# Mutating a nanobody against methylated-DNA--[protein]-cysteine S-methyltransferase

The target was methylated-DNA--[protein]-cysteine S-methyltransferase.

Target sequence: MTEFQQLCYKTLKEKVPAGKVITYGGLAKLINHPNAYRAVGSAMNKNPFAPEVPCHRVVKSNGDLGKFAYDISLKVKRLEEESVLVENGKVVDFKKICI

Starting nanobody, numbered sequentially: QVQLVETGGGLVQAGGSLRLSCAASGNTSGIEAMGWYRQAPGKQRELVAAILGGTTTLYADSVQGRFTISRDNAKNAVYLQMNSLTPEDTAVYFCNAVESDGGDFGDYENYWGQGTQVTVSS

A model of the two together, with the target as the first chain:
């Protein structure tokens, strides 16, 4: 497990609480690798610690849920359990809840 | 491929401590992370703690500050020190190892021990 992956998982768990979301680029910036949004995506797809490491809270910059290691319905279920509403594959009130 | 053997479970009074140990054997060169999960009756198995490499650790919120994971790389062993135990910690505790299956990189594989019972009486 690379240092980059470890940093993604640790930072995501610590900084993105239930009820909030972050973008792939936002997490990349948060870990001081602002251009590494594709590598963040790969780390999310490979995440072996879901849901404790909450990769379901990582979304595209427009609020679209994007691809995920699990199917999209599981991502929606987990977000809705945390009171994050999803309509037509997009997070409702994205600008308000995005970190 | 990878075999995991847990020891150290048992019965303890609330407020007490236990130390769990897990030894990995077989082809351990591909292990990238090790950790502990637990499963209480009627509940899903949940992550308790993991060590991801170097010194990076993860903890479930419910155990943060009470449990400490550590690793002995020379022995391919991981340990869970459990302090200030409560009855809610009662569960079967499973050792877990995460292995990359090669390449750049579809999937991690998970290996599991048989589990060790931890029972915390009030």
């Amino acid at each position: 497990m690379t240092e980059f992956q470890q940093l993604c998982y640790k930072t995501l768990k610590e900084k993105v609480p239930a009820g909030k979301v972050i973008t792939y680029g936002g997490l990349a910036k948060l870990i001081n690798h602002p251009n590494a949004y594709r590598a963040v995506g790969s780390a999310m797809n490979k995440n072996p610690f879901a849901p404790e490491v909450p990769c379901h809270r990582v979304v595209k910059s427009n609020g679209d849920l994007g691809k995920f290691a699990y199917d999209i319905s599981l991502k929606v279920k987990r977000l809705e359990e945390e009171s994050v509403l999803v309509e037509n594959g997009k997070v409702v009130d994205f600008k308000k809840i995005c970190i | 491929q990878v075999q995991l053997v847990e020891t150290g479970g048992g019965l303890v009074q609330a407020g007490g401590s236990l130390r769990l140990s897990c030894a990995a054997s077989g082809n351990t060169s591909g292990i990238e992370a090790m950790g502990w999960y637990r499963q209480a009756p009627g509940k899903q198995r949940e992550l308790v703690a993991a060590i991801l490499g170097g010194t990076t650790t993860l903890y479930a919120d419910s155990v943060q500050g009470r449990f400490t994971i550590s690793r002995d790389n020379a022995k391919n062993a991981v340990y869970l020190q459990m302090n200030s135990l409560t009855p809610e910690d009662t569960a079967v505790y499973f050792c877990n190892a995460v292995e990359s299956d090669g390449g750049d990189f579809g999937d991690y594989e998970n290996y599991w021990g048989q589990g060790t019972q931890v029972t915390v009486s009030s």

All structures and mutation effects described here were inferred from computer predictions, not measured.

## Ala50 to Phe and Tyr59 to Arg

With these CDR2 mutations, the nanobody was predicted to bind far less strongly than the starting template. Ala50 had packed against target Phe49, while Tyr59 only grazed target Lys13. The candidate had no reliable pose, but a ring may have crowded the space that suited a methyl group.

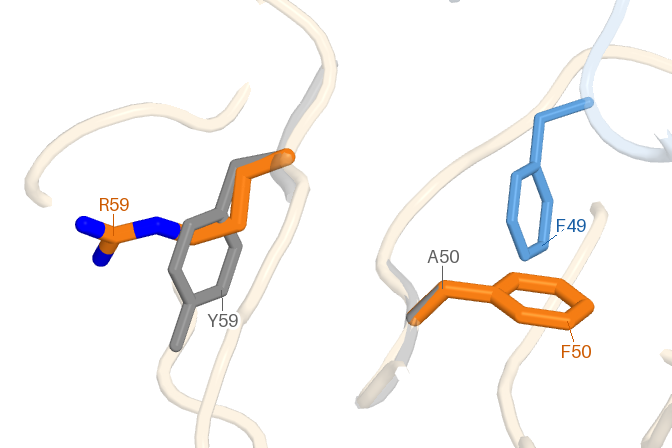
Ala50 to Phe and Tyr59 to Arg, laid onto the template's pose near target Phe49, with old side chains gray, new ones orange and target residues blue. The close-ups each come from a single predicted structure, whose polar contacts are dashed; only those that persist from model to model count as bonds in the text.

## Tyr59 to Lys and Gly106 to Lys

Bearing these mutations, the binder had about the same predicted affinity, and the template was kept. Lys59 brushed target Lys13 as tyrosine had. In CDR3, Lys106 made no steady contact where glycine had grazed target Lys46. Both positions seemed peripheral enough to tolerate a positive charge.

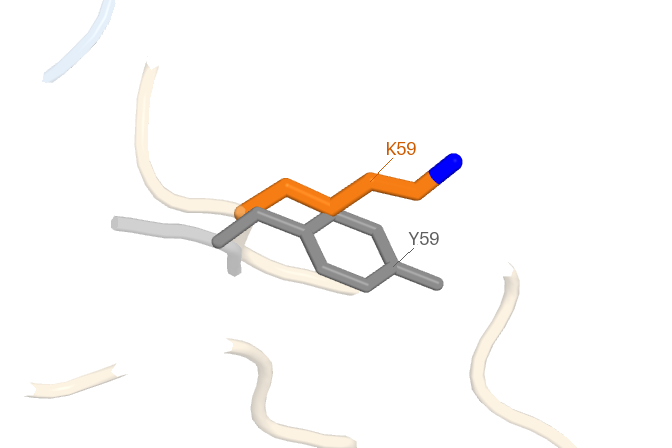
Tyr59 to Lys, with no target residue close enough to be drawn.

## Gly53 to Arg and Thr57 to Ile

This CDR2 pair sharply diminished predicted affinity. Gly53 had lightly touched target Gln6, and Thr57's backbone had hydrogen-bonded to target Lys10. No dependable pose emerged. Replacing glycine can strain a turn, but either mutation could have been responsible.

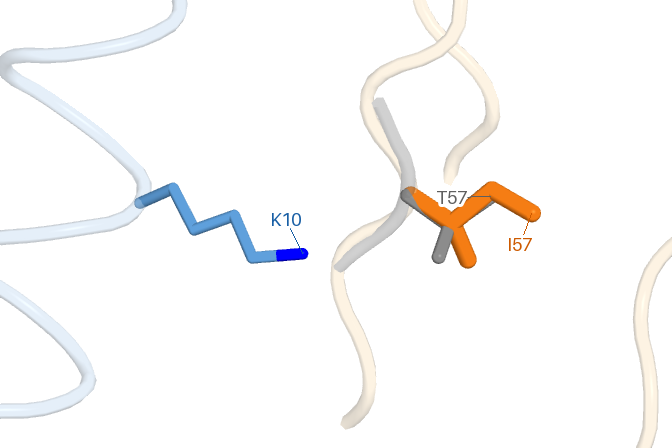
Thr57 to Ile beside target Lys10.

## Gly54 to Asp and Asp107 to Arg

Mutated this way, the nanobody was expected to bind more strongly, and it became the template. Neither old residue had a steady target contact, nor did Asp54 in CDR2. Arg107 in CDR3, however, hydrogen-bonded to target Tyr70 and packed against it. Arginine's reach and flat, hydrogen-donating tip suit a tyrosine partner, although its contribution was not isolated.

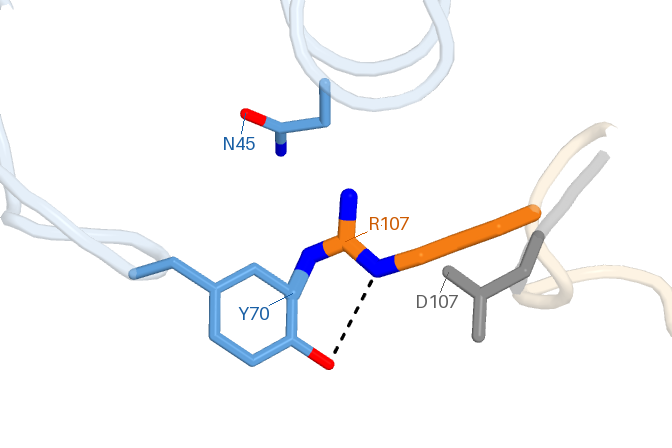
Asp107 to Arg near target Asn45 and Tyr70.

## Leu52 to Phe and Arg107 to Met

Carrying these mutations, the binder bound far less strongly in the prediction. Leu52 in CDR2 had nestled among target Met1, Gln6, Tyr9 and Phe49, and methionine could not reproduce Arg107's hydrogen bond to target Tyr70. Without a trustworthy pose, the cause remained open.

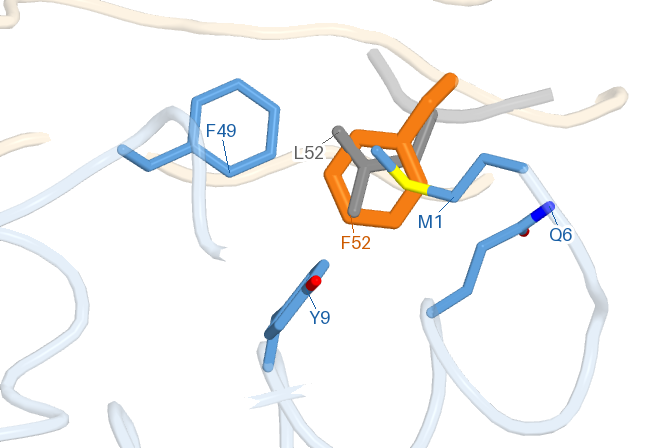
Leu52 to Phe among target Met1, Gln6, Tyr9 and Phe49.

## Thr56 to Gln and Thr57 to Lys

These CDR2 mutations greatly weakened predicted binding. Gln56 still packed against target Gln6 and Lys10 but lost threonine's hydrogen bond to Gln6. Lys57 kept the backbone bond to target Lys10, yet brought a like charge near it. Repulsion or a poorer fit of the longer side chains may have contributed.

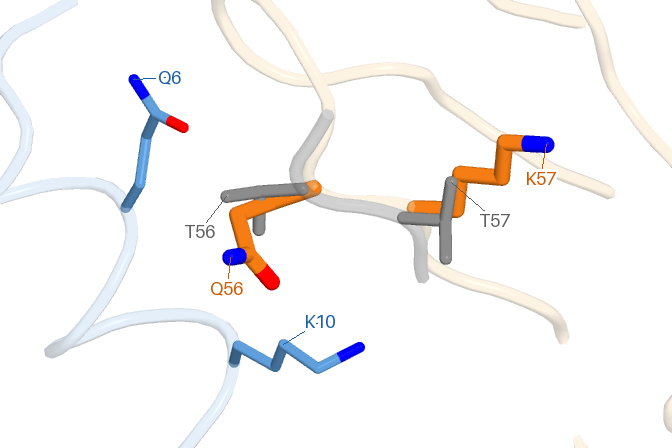
Thr56 to Gln and Thr57 to Lys beside target Gln6 and Lys10.

## Tyr108 to Phe and Glu109 to Leu

With this CDR3 pair, the nanobody was expected to bind about as strongly, so the template stayed. Phe108 preserved the packing against target Met1, Lys46 and Pro48 but lacked the hydroxyl that had bonded to target Gln5, suggesting that the ring mattered more. Position 109 had no steady contact either way. Binder Leu47 gained packing on target Phe49, while Arg107 stopped packing on target Tyr70.

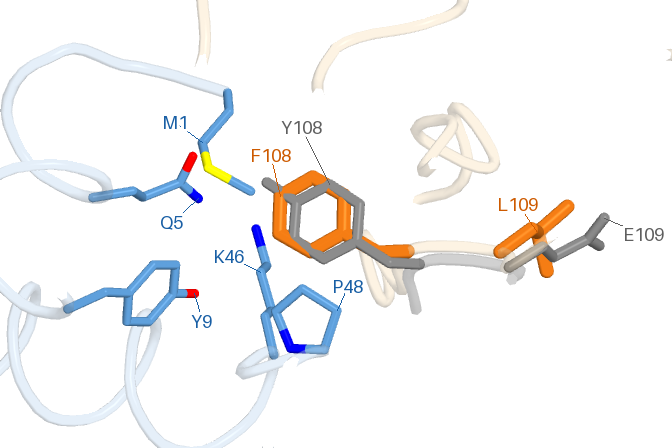
Tyr108 to Phe and Glu109 to Leu, with target Met1, Gln5, Tyr9, Lys46 and Pro48.

## Leu52 to Phe and Tyr59 to His

Bearing these mutations, the binder was predicted to bind less strongly. Phe52 kept leucine's partners except target Tyr9, and His59 retained the template's backbone hydrogen bond to target Lys13. Binder Thr56 and Leu58 stopped packing on target Lys10, and Val98 left target Phe49 as Leu47 reached it. The larger ring at 52 may have shifted the fit.

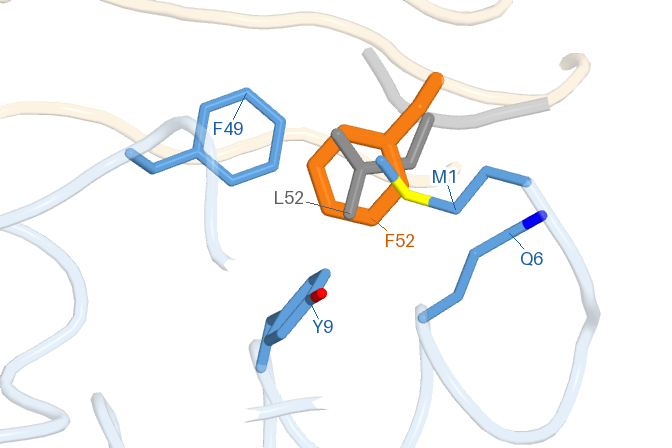
Leu52 to Phe, surrounded by target Met1, Gln6, Tyr9 and Phe49.

## Glu32 to His and Gly106 to Asp

This combination lowered predicted affinity. In CDR1, His32 packed on target Met1 and bonded to its backbone, as glutamate had. Asp106 only skimmed target Lys46, forming no salt bridge despite the opposite charge. Binder Arg107 lost its packing on target Tyr70, but the contacts did not clearly explain the decline.

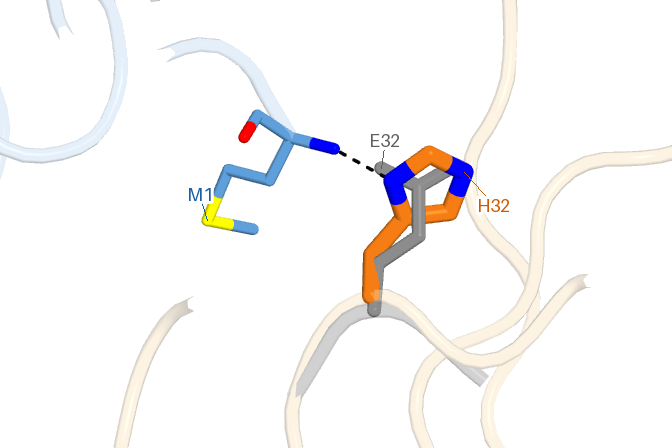
Glu32 to His beside target Met1.

## Leu52 to Phe and Val98 to Leu

With these mutations, the nanobody was modelled as binding about equally well, and the template was retained. Phe52 again missed target Tyr9, while Leu98 in CDR3 kept valine's packing on target Pro48 and Phe49. Binder Leu47, Leu58 and Asp61 gained contacts with target Phe49, Val53 and Glu52, respectively, though Glu32 stopped packing on target Met1. Phenylalanine was thus tolerable at 52 in this setting, perhaps through compensating contacts.

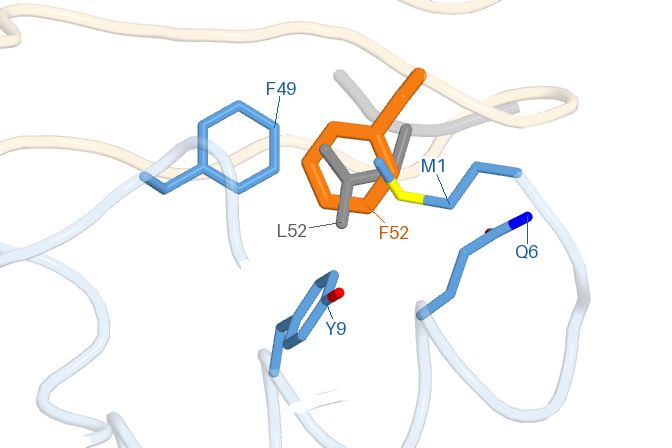
Leu52 to Phe against target Met1, Gln6, Tyr9 and Phe49.

## Tyr59 to His and Val98 to Ser

So mutated, the binder had weaker computed affinity. His59 kept the backbone bond to target Lys13, but Ser98 lost target Phe49 and only brushed Pro48. A small polar side chain probably covered this hydrophobic patch poorly, even though binder Leu47 gained contact with Phe49.

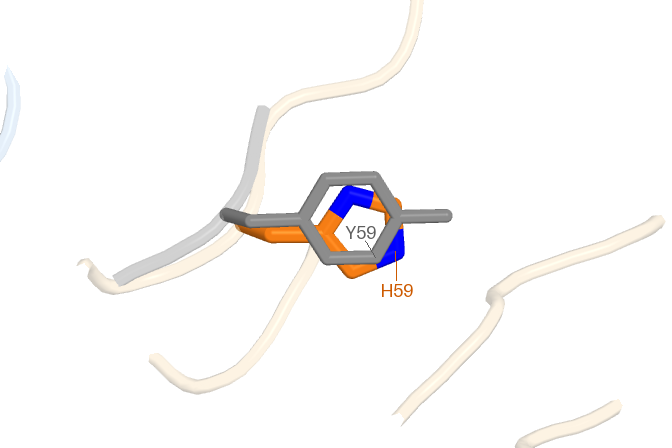
Tyr59 to His, with no target residue near enough to show.

## Leu52 to Pro and Arg107 to Gln

These mutations caused a large drop in predicted affinity. Pro52 gained a backbone hydrogen bond with target Met1 but lost target Tyr9, and Gln107 packed on target Tyr70 without bonding to it. Binder Glu32 and Val98 stopped packing on target Met1 and Phe49, respectively. New contacts, including a bond from binder Tyr37 to target Pro48's backbone, apparently could not offset the rearrangement.

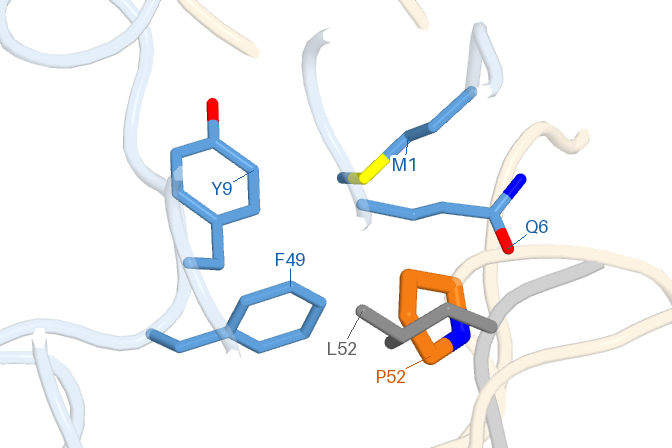
Leu52 to Pro among target Met1, Gln6, Tyr9 and Phe49.

## Leu52 to Phe and Val98 to Tyr

With this pair, the nanobody was expected to bind much less strongly. Both original residues had packed against target Phe49, and their replacements yielded no reliable pose. Since Phe52 had been tolerated alongside Leu98, tyrosine was probably too bulky or polar at 98, at least in this combination.

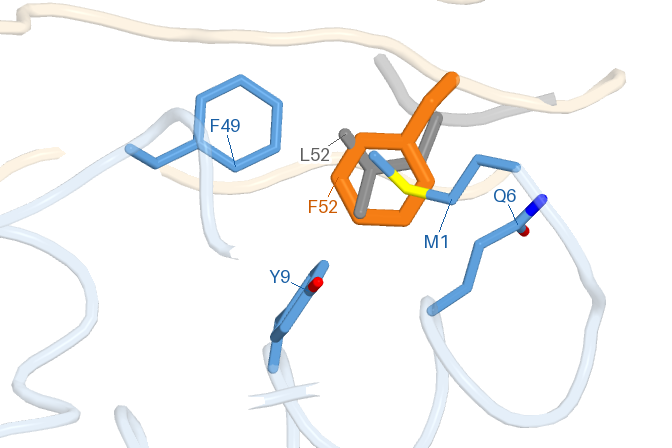
Leu52 to Phe, with target Met1, Gln6, Tyr9 and Phe49.

## Thr56 to Gly and Tyr108 to Phe

Bearing these mutations, the binder lost predicted affinity. Phe108 again kept its packing without the bond to target Gln5. Gly56 gave up threonine's packing and hydrogen bond, merely grazing target Gln6. Nearby, Leu52 lost target Tyr9 and Thr57 lost its bond to target Lys10. Because Phe108 had been tolerated earlier, a loosened CDR2 was the likelier cause.

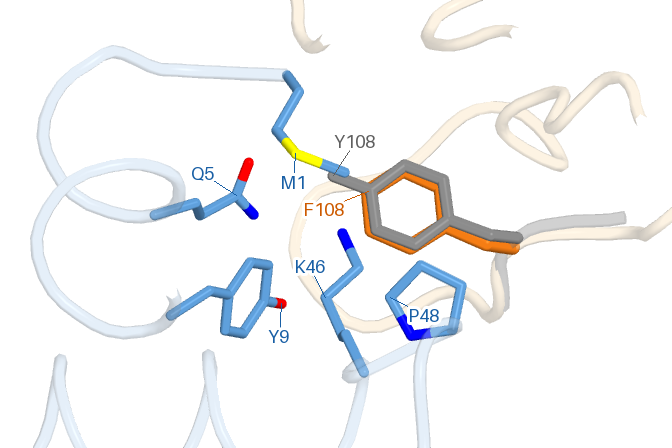
Tyr108 to Phe near target Met1, Gln5, Tyr9, Lys46 and Pro48.

## Glu32 to Gln and Glu99 to Val

These mutations enhanced predicted affinity, and the candidate became the template. Gln32 preserved glutamate's packing on target Met1 and the bond to its backbone. Position 99 in CDR3 had no steady contact before or after. Binder Leu47 gained packing on target Phe49 and Gly106 a backbone bond to target Lys46, although Arg107 stopped packing on target Tyr70 and Asp61 approached the like-charged target Glu52. Removing the negative charges may have helped CDR3 settle, but neither mutation was tested alone.

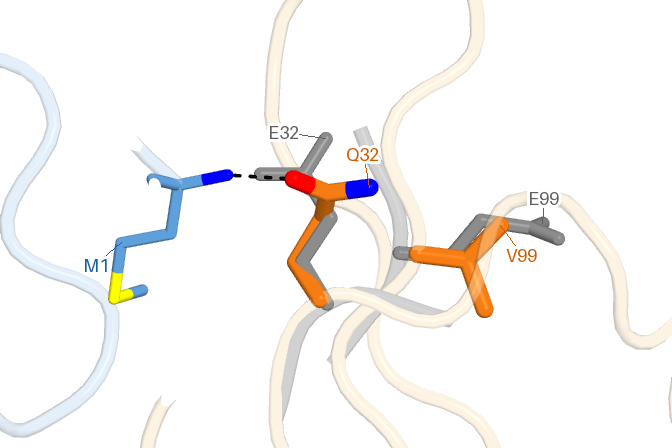
Glu32 to Gln and Glu99 to Val, with target Met1.

## Leu58 to Lys and Tyr108 to Met

With these mutations, the nanobody was predicted to bind far less strongly, and no credible pose was found. Leu58 in CDR2 had packed on target Lys10 and Phe49, an awkward setting for a positive charge. Methionine lacked the ring that Tyr108 had laid against target Met1, Lys46 and Pro48. Either change could have undermined the interface.

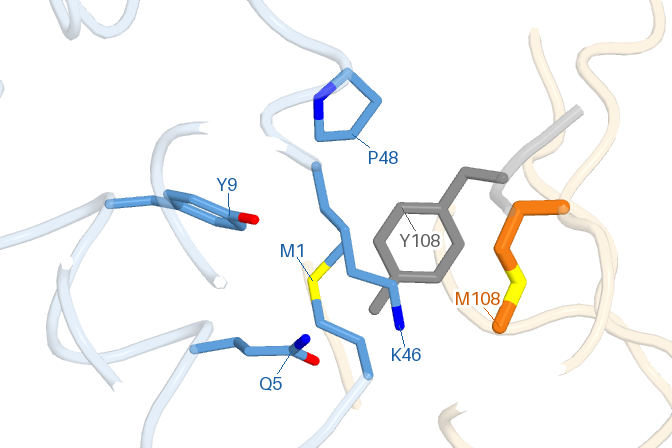
Tyr108 to Met, laid onto the template's pose near target Met1, Gln5, Tyr9, Lys46 and Pro48.

## Thr56 to Val and Gly103 to Asp

Carrying this pair, the binder had roughly unchanged predicted affinity, and the template stood. Val56, shaped like threonine, kept the packing on target Gln6 and Lys10 without the hydrogen bond, suggesting that shape mattered more. Asp103 in CDR3 grazed target Lys46 as glycine had. Binder Leu47 and Ala50 lost target Phe49, while Leu47 and Arg107 gained hydrogen bonds to target Glu52 and Asn45, respectively.

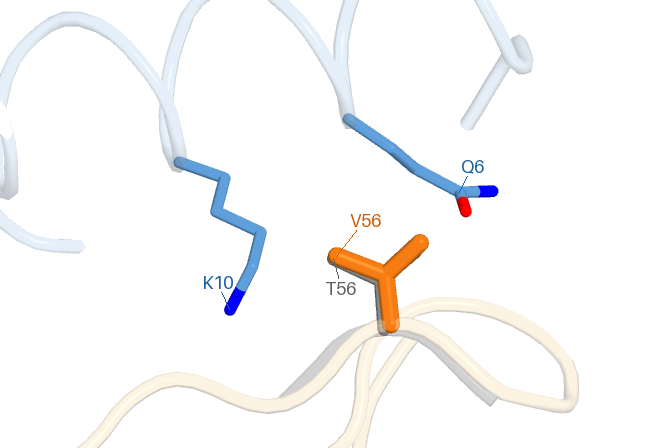
Thr56 to Val beside target Gln6 and Lys10.

## What the predictions favored

The best design carried Glu32 to Gln, Gly54 to Asp, Glu99 to Val and Asp107 to Arg. It had a confidently modelled interface and was predicted to bind far more strongly than the starting nanobody.

Final sequence: QVQLVETGGGLVQAGGSLRLSCAASGNTSGIQAMGWYRQAPGKQRELVAAILGDTTTLYADSVQGRFTISRDNAKNAVYLQMNSLTPEDTAVYFCNAVVSDGGDFGRYENYWGQGTQVTVSS

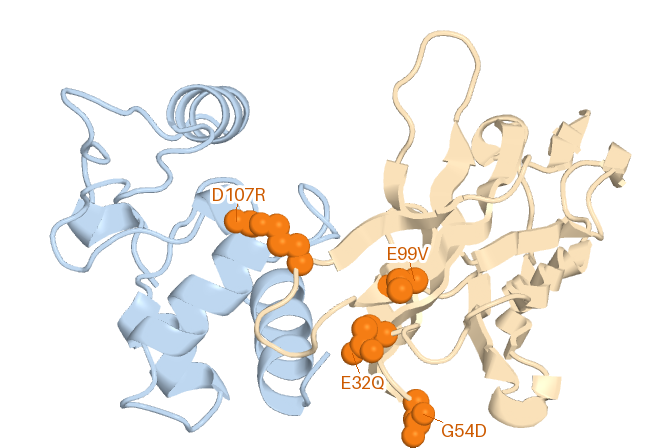
The whole final complex, with the target pale blue, the binder pale orange and side chains that differ from the start as orange spheres.

The predictions favored compact hydrophobic side chains around target Phe49, supplied by binder Leu47, Ala50, Leu52, Leu58 and Val98. Leucine at 52 also reached target Tyr9, which phenylalanine and proline did not. Position 56 suited a short, branched residue against target Gln6 and Lys10, and position 108 an aromatic ring against target Met1, Lys46 and Pro48, with the hydroxyl apparently optional.

Polar contacts surrounded this core. Binder Gln32 bonded to target Met1, and Asp61 formed a salt bridge with target Lys13. The binder's backbone bonded to target Lys10 at position 57, Lys13 at 59, and Lys46 at 104 and 106. Asp54, Val99 and Arg107 arrived in favorable pairs, but none had a firm target contact in the final model.

Because mutations came in pairs, the warnings are tentative. The predictions disfavored candidates with a ring at 50, arginine at 53, proline at 52, serine or tyrosine at 98, glycine or glutamine at 56, or methionine at 108, as well as those placing lysine at 57 or 58 beside target Lys10.